The target is an NAD(P)H-binding protein from Actinomycetes.

Target sequence: MSVDYGGVRNILTALGTQTAHIALMTSIGATTRSSSYGHLLEWKRRSERLVRASGLPYTIVRPAWFDMNGPDEHRLVFLQGDTRRTGSPSDGVIARHQIAEVLVASLTSPHAVRRTFELVAETGPAPTDLDPLFTALEQDPAGTLDAVRDEANMPLEDEPRHVRDDLNALTARRDT

Starting binder: GVIFYVRVYDVDDDDDVEEEEDVEVSSKSDLVDVLDKFIDGFIIISRPDPDDDVPKVYIFFKSDDDDDDD

Predicted starting complex, target first:
Amino acid sequence: MSVDYGGVRNILTALGTQTAHIALMTSIGATTRSSSYGHLLEWKRRSERLVRASGLPYTIVRPAWFDMNGPDEHRLVFLQGDTRRTGSPSDGVIARHQIAEVLVASLTSPHAVRRTFELVAETGPAPTDLDPLFTALEQDPAGTLDAVRDEANMPLEDEPRHVRDDLNALTARRDT
Amino acid sequence: GVIFYVRVYDVDDDDDVEEEEDVEVSSKSDLVDVLDKFIDGFIIISRPDPDDDVPKVYIFFKSDDDDDDD
Repeated sequence: MSVDYGGVRNILTALGTQTAHIALMTSIGATTRSSSYGHLLEWKRRSERLVRASGLPYTIVRPAWFDMNGPDEHRLVFLQGDTRRTGSPSDGVIARHQIAEVLVASLTSPHAVRRTFELVAETGPAPTDLDPLFTALEQDPAGTLDAVRDEANMPLEDEPRHVRDDLNALTARRDT
Repeated sequence: GVIFYVRVYDVDDDDDVEEEEDVEVSSKSDLVDVLDKFIDGFIIISRPDPDDDVPKVYIFFKSDDDDDDD
């Protein structure tokens, strides 16, 4: 179990029935099923599933490779489906400051609720308003474990028992 | 005026959570600057406050005190 997963589980458990918006940062390529990363990306996806299972409003951001932007790459691009999974900066780049701007904007935007997306920077000007970018995203259905366009390559029945138990506990709390 | 009360928590390797600091921010730009320092494997939690109380923002990050020496 990765530190990120256990931390997310413990934070969600401690919230109990309190109302909150969760902004979670994971990673581009979170849907990868490869042992070449020591299963790190699978644990990031499991963390996303915990947040979705909580029933709380959330935004999940999967940033590309940190701080490798060219000098004119200020435009933000939100992608869905996690189709860029080469495991290299060719999947995209993003500055830490840009990630922080997106996470902050998501905390107060109703258009960011139940959105999961990969975040990259491309050539062009920085946006003045992120709401059109959030609005353009397809929303995850309420009660889903996976993002709306994720590949169905990690069946729940194959997951470790303690992960399934954690998801069941959050789902049971949500439904009461 | 203050728009968020921000609490920052360090999540260690045993998933224990320890409060690092409390900060009050007066703009989203100030919050961005705070958050930028901790971008690495974190969760941000906002508590909606419909009664005019200033909302709280909780930042959880993984501490990495040990940069690889060459």

All structures and binding effects described here are predicted by computation, and none has been measured.

What does arginine do in place of the binder's Lys28, a helix residue that touches target Val104 and Thr108 and hydrogen-bonds to the latter?

Prediction: The effect is negative, so the starting binder remains the working design. Arginine keeps the hydrogen bond but loses the packing against Thr108, and binder Asp36 loses its bond to target His97. The larger charged tip may seat the helix less well.

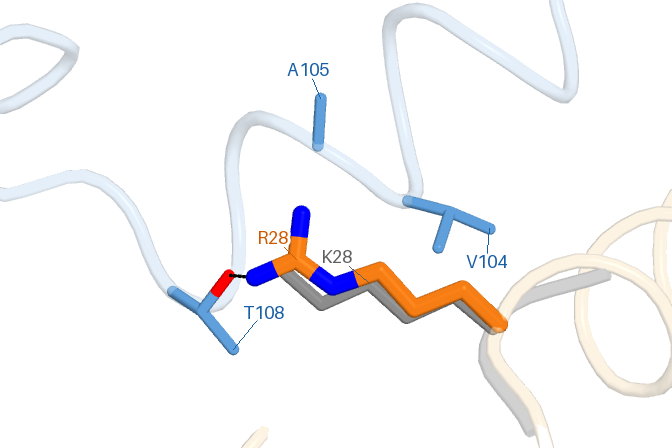
Arginine in place of Lys28 near target Val104 and Thr108, with the old side chain gray, the new one orange and target residues blue. Only one of the repeated predictions is pictured each time, with dashes for its possible hydrogen bonds; the text counts only contacts that most of the models share.

How does leucine fare in place of binder Ile43, a strand residue resting against target Leu24?

Prediction: The effect is neutral, and leucine is not retained. It adds contact with target Ile11, but the two similar hydrophobic side chains seem interchangeable here.

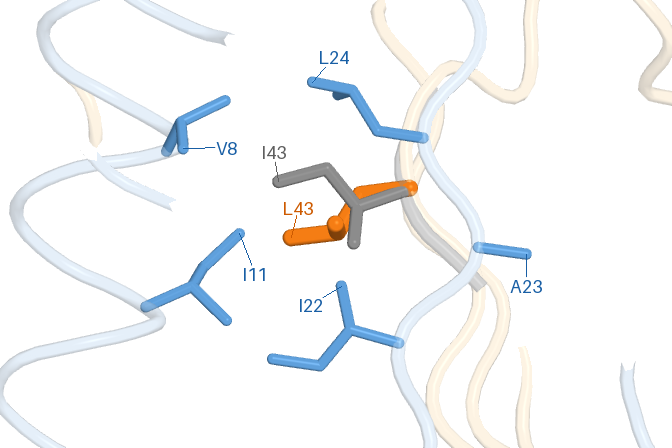
Leucine in place of Ile43, with target Ile11 and Leu24.

What about asparagine in place of binder Val32 and methionine in place of Ile44? Val32 touches target Ala100, Glu101 and Val104, while Ile44 meets Leu103 and Leu107 and pairs its backbone with Ala23.

Prediction: The pair underperforms in silico and is dropped. Methionine preserves the old contacts, but asparagine keeps only Glu101, and binder Asp36 leaves target His97. A polar group may suit this largely hydrophobic patch poorly, though the trial cannot separate the replacements.

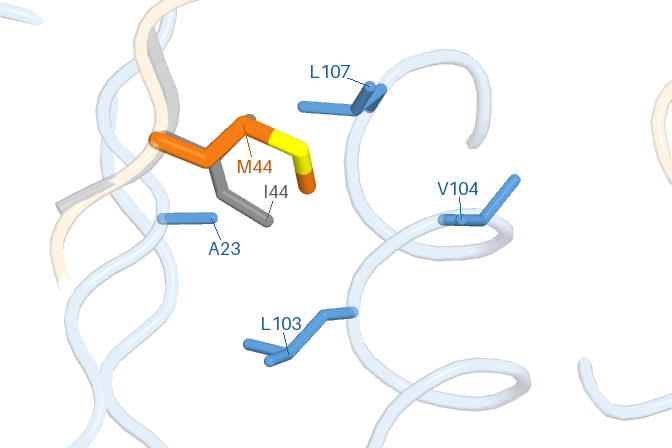
Methionine in place of Ile44, with target Ala23, Leu103 and Leu107.

What happens with alanine in place of binder Gly41 and leucine in place of Ile43? The loop glycine grazes target Asp4 and Met25, and Ile43 contacts Leu24.

Prediction: The effect is positive, and both replacements enter the working design. Alanine only brushes Met25, leucine adds Ile11, and binder Lys62 gains a salt bridge to target Asp4. Since leucine alone was neutral, alanine or the combination probably matters, perhaps by stiffening the loop.

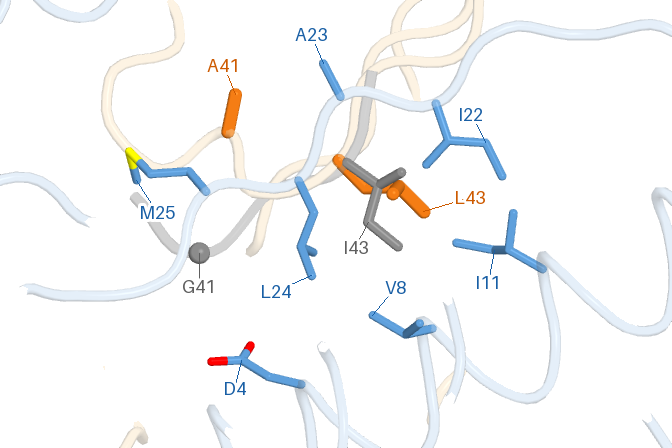
Alanine in place of Gly41 and leucine in place of Ile43, near target Ile11, Leu24 and Met25.

How do tyrosine in place of binder Leu43 and valine in place of Ile44 compare? Leu43 touches target Ile11 and Leu24, and Ile44 touches Leu103 and Leu107.

Prediction: The pair is computed to be strongly unfavorable and is discarded. Tyrosine also reaches target Gly7 and Val8, while valine loses Leu103 and binder Phe42 loses Val8. The ring may crowd the target helix, although both replacements could contribute.

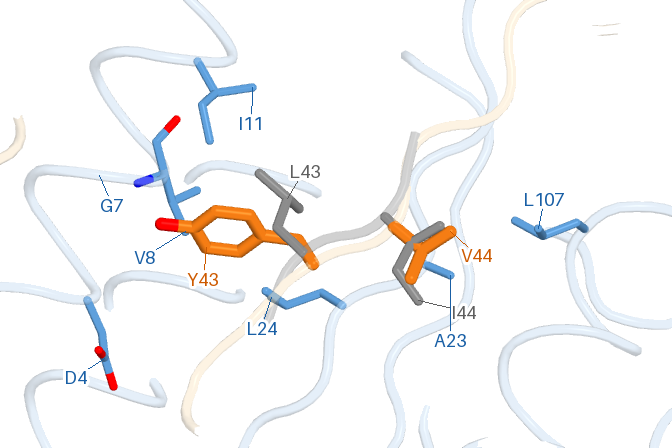
Tyrosine in place of Leu43 and valine in place of Ile44, near target Val8, Ile11 and Leu107.

What follows from glutamate in place of binder Asp13, which has no stable target contact, and tryptophan in place of Phe42, which touches target Val8 and pairs with Met25's backbone?

Prediction: The effect is neutral, and neither stays. Glutamate grazes target Val3 and tryptophan adds Gly7, but the loss of binder Lys62's salt bridge may offset those gains.

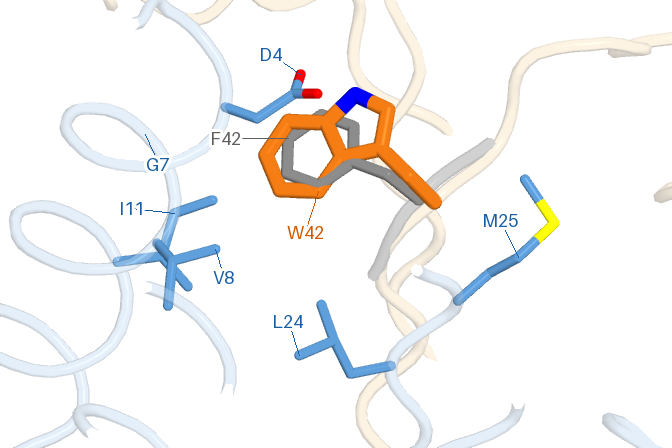
Tryptophan in place of Phe42, with target Gly7, Val8 and Met25.

And phenylalanine in place of the binder's non-contacting Asp13, with tyrosine in place of Leu31, a helix residue against target Val104?

Prediction: This variant underperforms badly in silico and is set aside. The binder shifts, tyrosine only skims target Glu101, and phenylalanine only skims Val3. Binder Lys28 loses both target Val104 and Thr108. The tyrosine ring may displace the helix, but its role is not isolated.

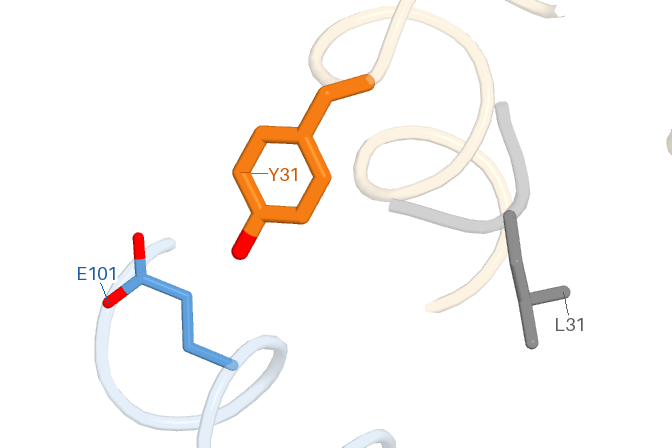
Tyrosine in place of Leu31 near target Glu101, with the old binder overlaid on the new pose.

What does phenylalanine alone do in place of binder Leu31, beside target Val104?

Prediction: The effect is negative, so leucine stays. The ring adds target Leu107, but binder Lys28 loses Thr108 and binder Val32 loses Val104. Both aromatics tried here accompany lost helix contacts, suggesting too little room for a ring.

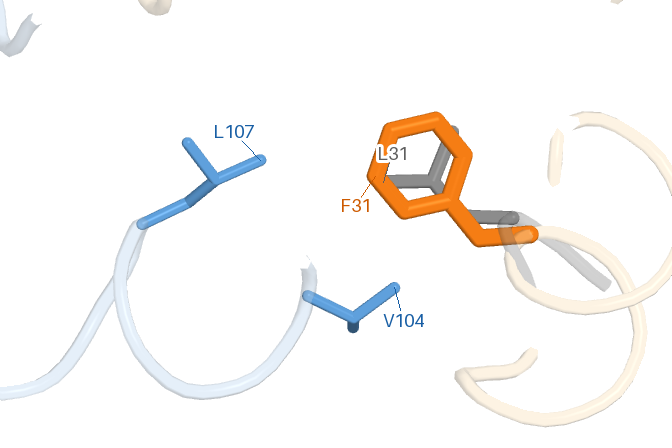
Phenylalanine in place of Leu31, with target Val104 and Leu107.

How does arginine in place of binder Lys28 fare alongside valine in place of Ile39? Lys28 contacts target Val104 and Thr108, and the loop residue Ile39 touches Arg96.

Prediction: The pair performs about as well as the working design and is not adopted. Arginine still hydrogen-bonds to Thr108, and valine keeps Arg96. The contacts do not explain why arginine's earlier penalty is absent.

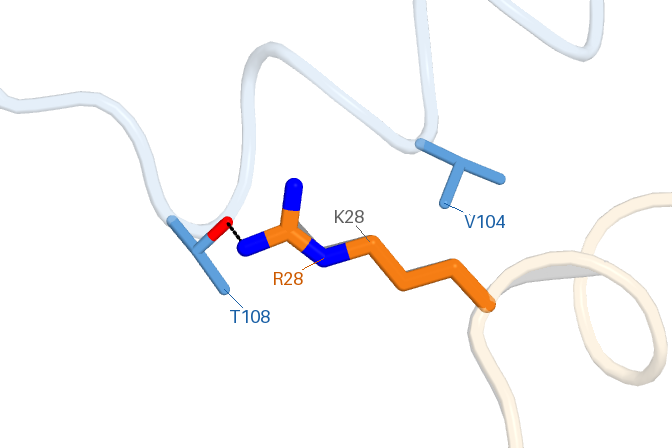
Arginine in place of Lys28, with target Val104 and Thr108.

What of tryptophan in place of binder Ile45, a strand residue touching target Leu15, and tyrosine in place of Asp67, which lacks steady target contact?

Prediction: The effect is strongly negative, and both are dropped. Tryptophan spreads over target Leu15, Ala20, His21 and Ile22 as the binder shifts, while tyrosine finds no partner. The bulky ring plausibly disturbs the fit, though it was not tested alone.

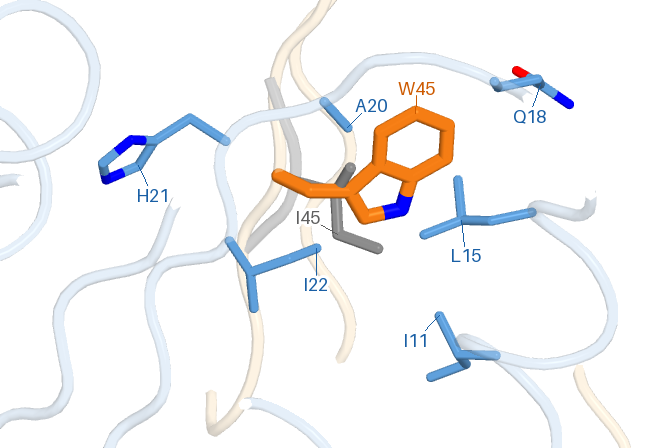
Tryptophan in place of Ile45, with target Leu15, Ala20, His21 and Ile22.

What about leucine in place of both binder Asp12, which makes no lasting target contact, and Ile45, which meets target Leu15?

Prediction: The result is essentially unchanged, as is the working design. Leu12 stays out of contact, and Leu45 trades target Leu15 for Ile22, apparently an even exchange of hydrophobic partners.

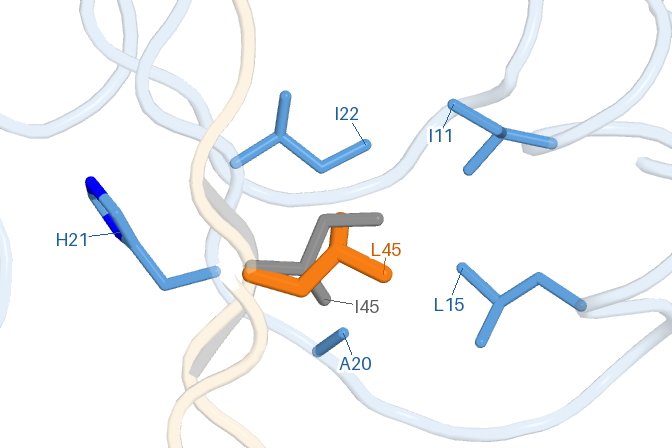
Leucine in place of Ile45, with target Leu15 and Ile22.

How does tryptophan fare in place of binder Asp15, which lies against target Gly6 and Gly7 and hydrogen-bonds to Gly7's backbone?

Prediction: The effect is neutral, and aspartate stays. Tryptophan adds target Met1 and Val3 and bonds to Val3's backbone instead. This edge of the interface seems to accept bulk without rewarding it.

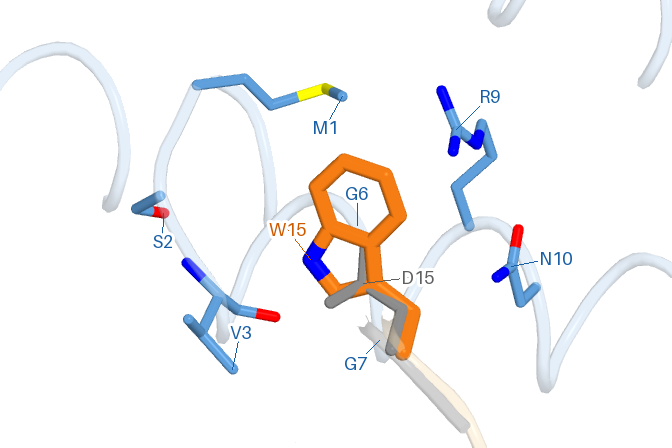
Tryptophan in place of Asp15, with target Met1, Val3, Gly6 and Gly7.

What does valine alone do in place of binder Ile44, which touches target Leu103 and Leu107 and pairs with Ala23?

Prediction: It makes little difference and is not kept. Valine loses Leu103 but preserves Leu107 and the backbone pairing. That tolerance points to Tyr43 as the likelier cause of the earlier pair's large penalty.

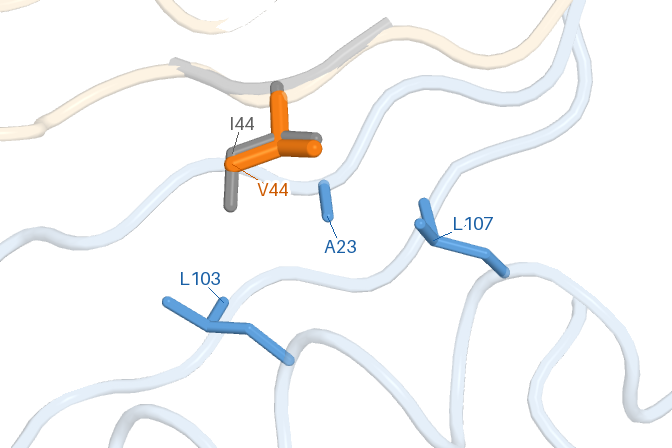
Valine in place of Ile44, with target Ala23, Leu103 and Leu107.

And glutamate in place of Asp68, a binder tail residue with no steady target contact?

Prediction: The effect is neutral, so aspartate remains. Glutamate keeps the charge and likewise finds no partner.

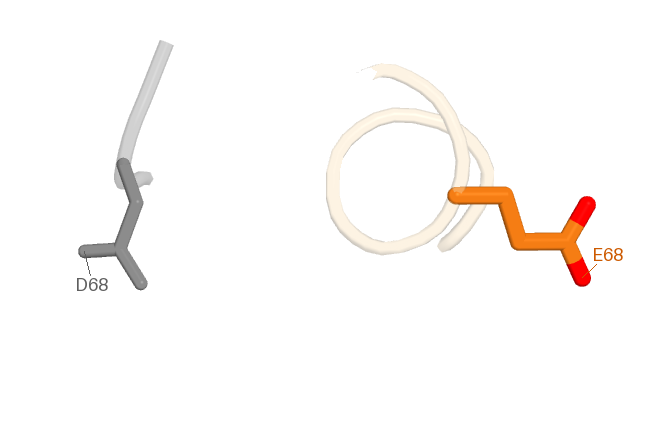
Glutamate in place of Asp68, with the old binder overlaid on the new pose and no target residue near enough to draw.

What about glutamate in place of binder Asp66, also without a stable target partner?

Prediction: The variant matches the working design and is left aside. No contact forms, so the extra length probably goes unused.

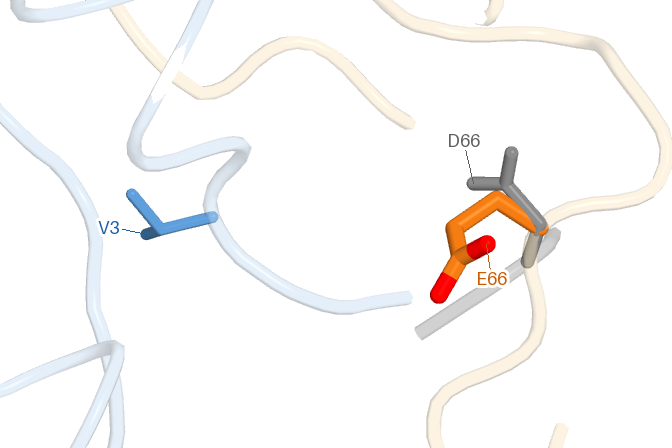
Glutamate in place of Asp66, with target Val3.

What happens with alanine in place of binder Ser46, a strand residue that touches target Leu107 and pairs its backbone with His21?

Prediction: Alanine outperforms serine in silico and joins the working design. It only grazes target His21 and Ile22, but the binder shifts and its strand pairing slides by one residue. Binder Leu43 takes over from Phe42 opposite target Met25, while binder Leu35 and Ile39 gain target Leu103 and Met25, respectively. The benefit probably comes from this new seating.

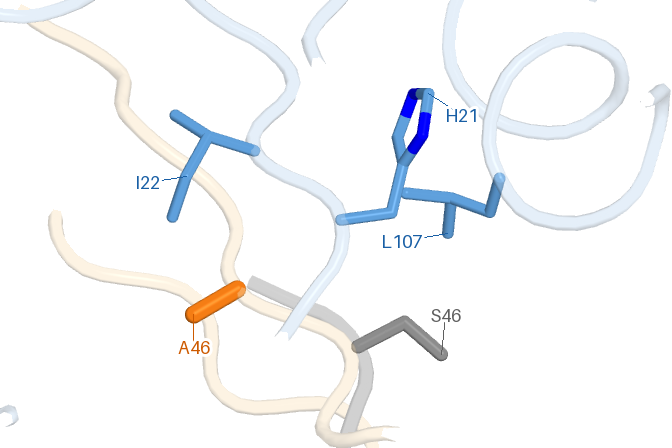
Alanine in place of Ser46, with target His21, Ile22 and Leu107.

How does tryptophan fare in place of binder Leu43, which now touches target Met25 and pairs with its backbone?

Prediction: It is computed to be highly unfavorable, and leucine stays. Tryptophan keeps the pairing but lies against target Gly7, Val8 and Ile11. Farther along, binder Pro48 and Asp49 lose a contact with target Gln18 and a hydrogen bond to Thr19, respectively. As with tyrosine, a large ring may unsettle the strand.

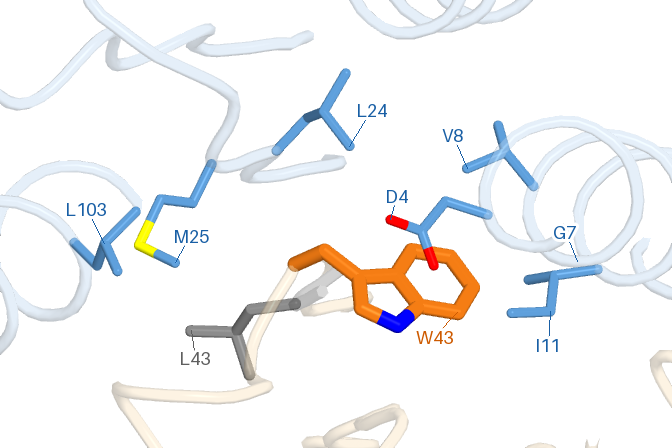
Tryptophan in place of Leu43, with target Gly7, Val8, Ile11 and Met25.

What does tryptophan do in place of binder Lys28, which touches target Val104 and hydrogen-bonds to Thr108?

Prediction: The effect is strongly negative, so lysine stays. Tryptophan touches both residues but loses the hydrogen bond, which even arginine preserved. This position seems to prefer a slender, flexible donor.

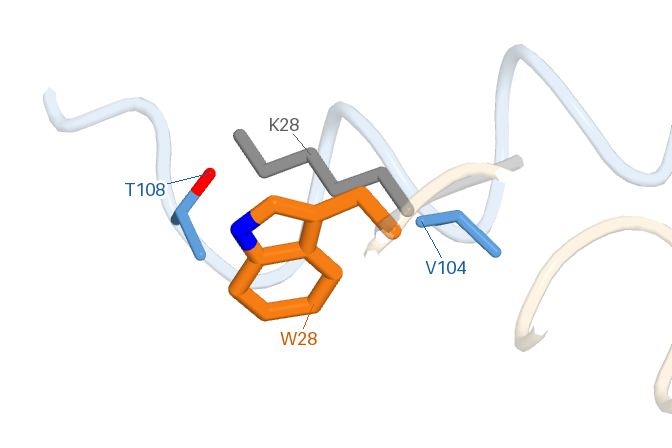
Tryptophan in place of Lys28, with target Val104 and Thr108.

The best design overall carries Ala41, Leu43 and Ala46. It outperforms the starting binder in silico, with a confidently predicted interface.

Final binder: GVIFYVRVYDVDDDDDVEEEEDVEVSSKSDLVDVLDKFIDAFLIIARPDPDDDVPKVYIFFKSDDDDDDD

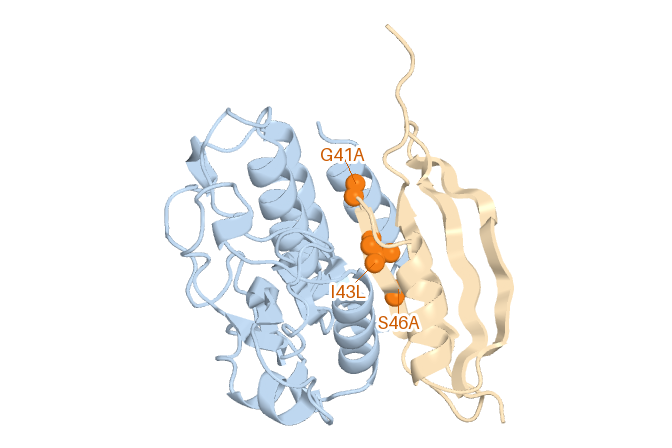
The final complex, with the target pale blue, the binder pale orange and the side chains that differ from the start as orange spheres.

What does this target want from a binder?

The predictions favor a strand whose backbone pairs with the target's, through binder Leu43, Ile45, Arg47 and Asp49 opposite target Met25, Ala23, His21 and Thr19. Medium-sized aliphatic side chains suit binder positions 43 to 45, covering target Val8, Ile22, Leu24, Met25, Leu103 and Leu107. Alanine is favored at 46 and, alongside Leu43, at 41.

On the binder helix, the predictions favor compact hydrophobic residues at 31, 32 and 35 against target Ala100, Leu103 and Val104. Binder Lys28 and Asp36 flank them with hydrogen bonds to target Thr108 and His97, and binder Ile39 lies against target Met25, Phe66 and Arg96.

Aromatic rings at binder positions 28, 31 and 43 are best avoided, as probably are tryptophan at 45 and asparagine at 32, each tested only in a pair. Conservative replacements in the tail make little predicted difference, and extra contacts from a larger side chain do not by themselves improve predicted binding.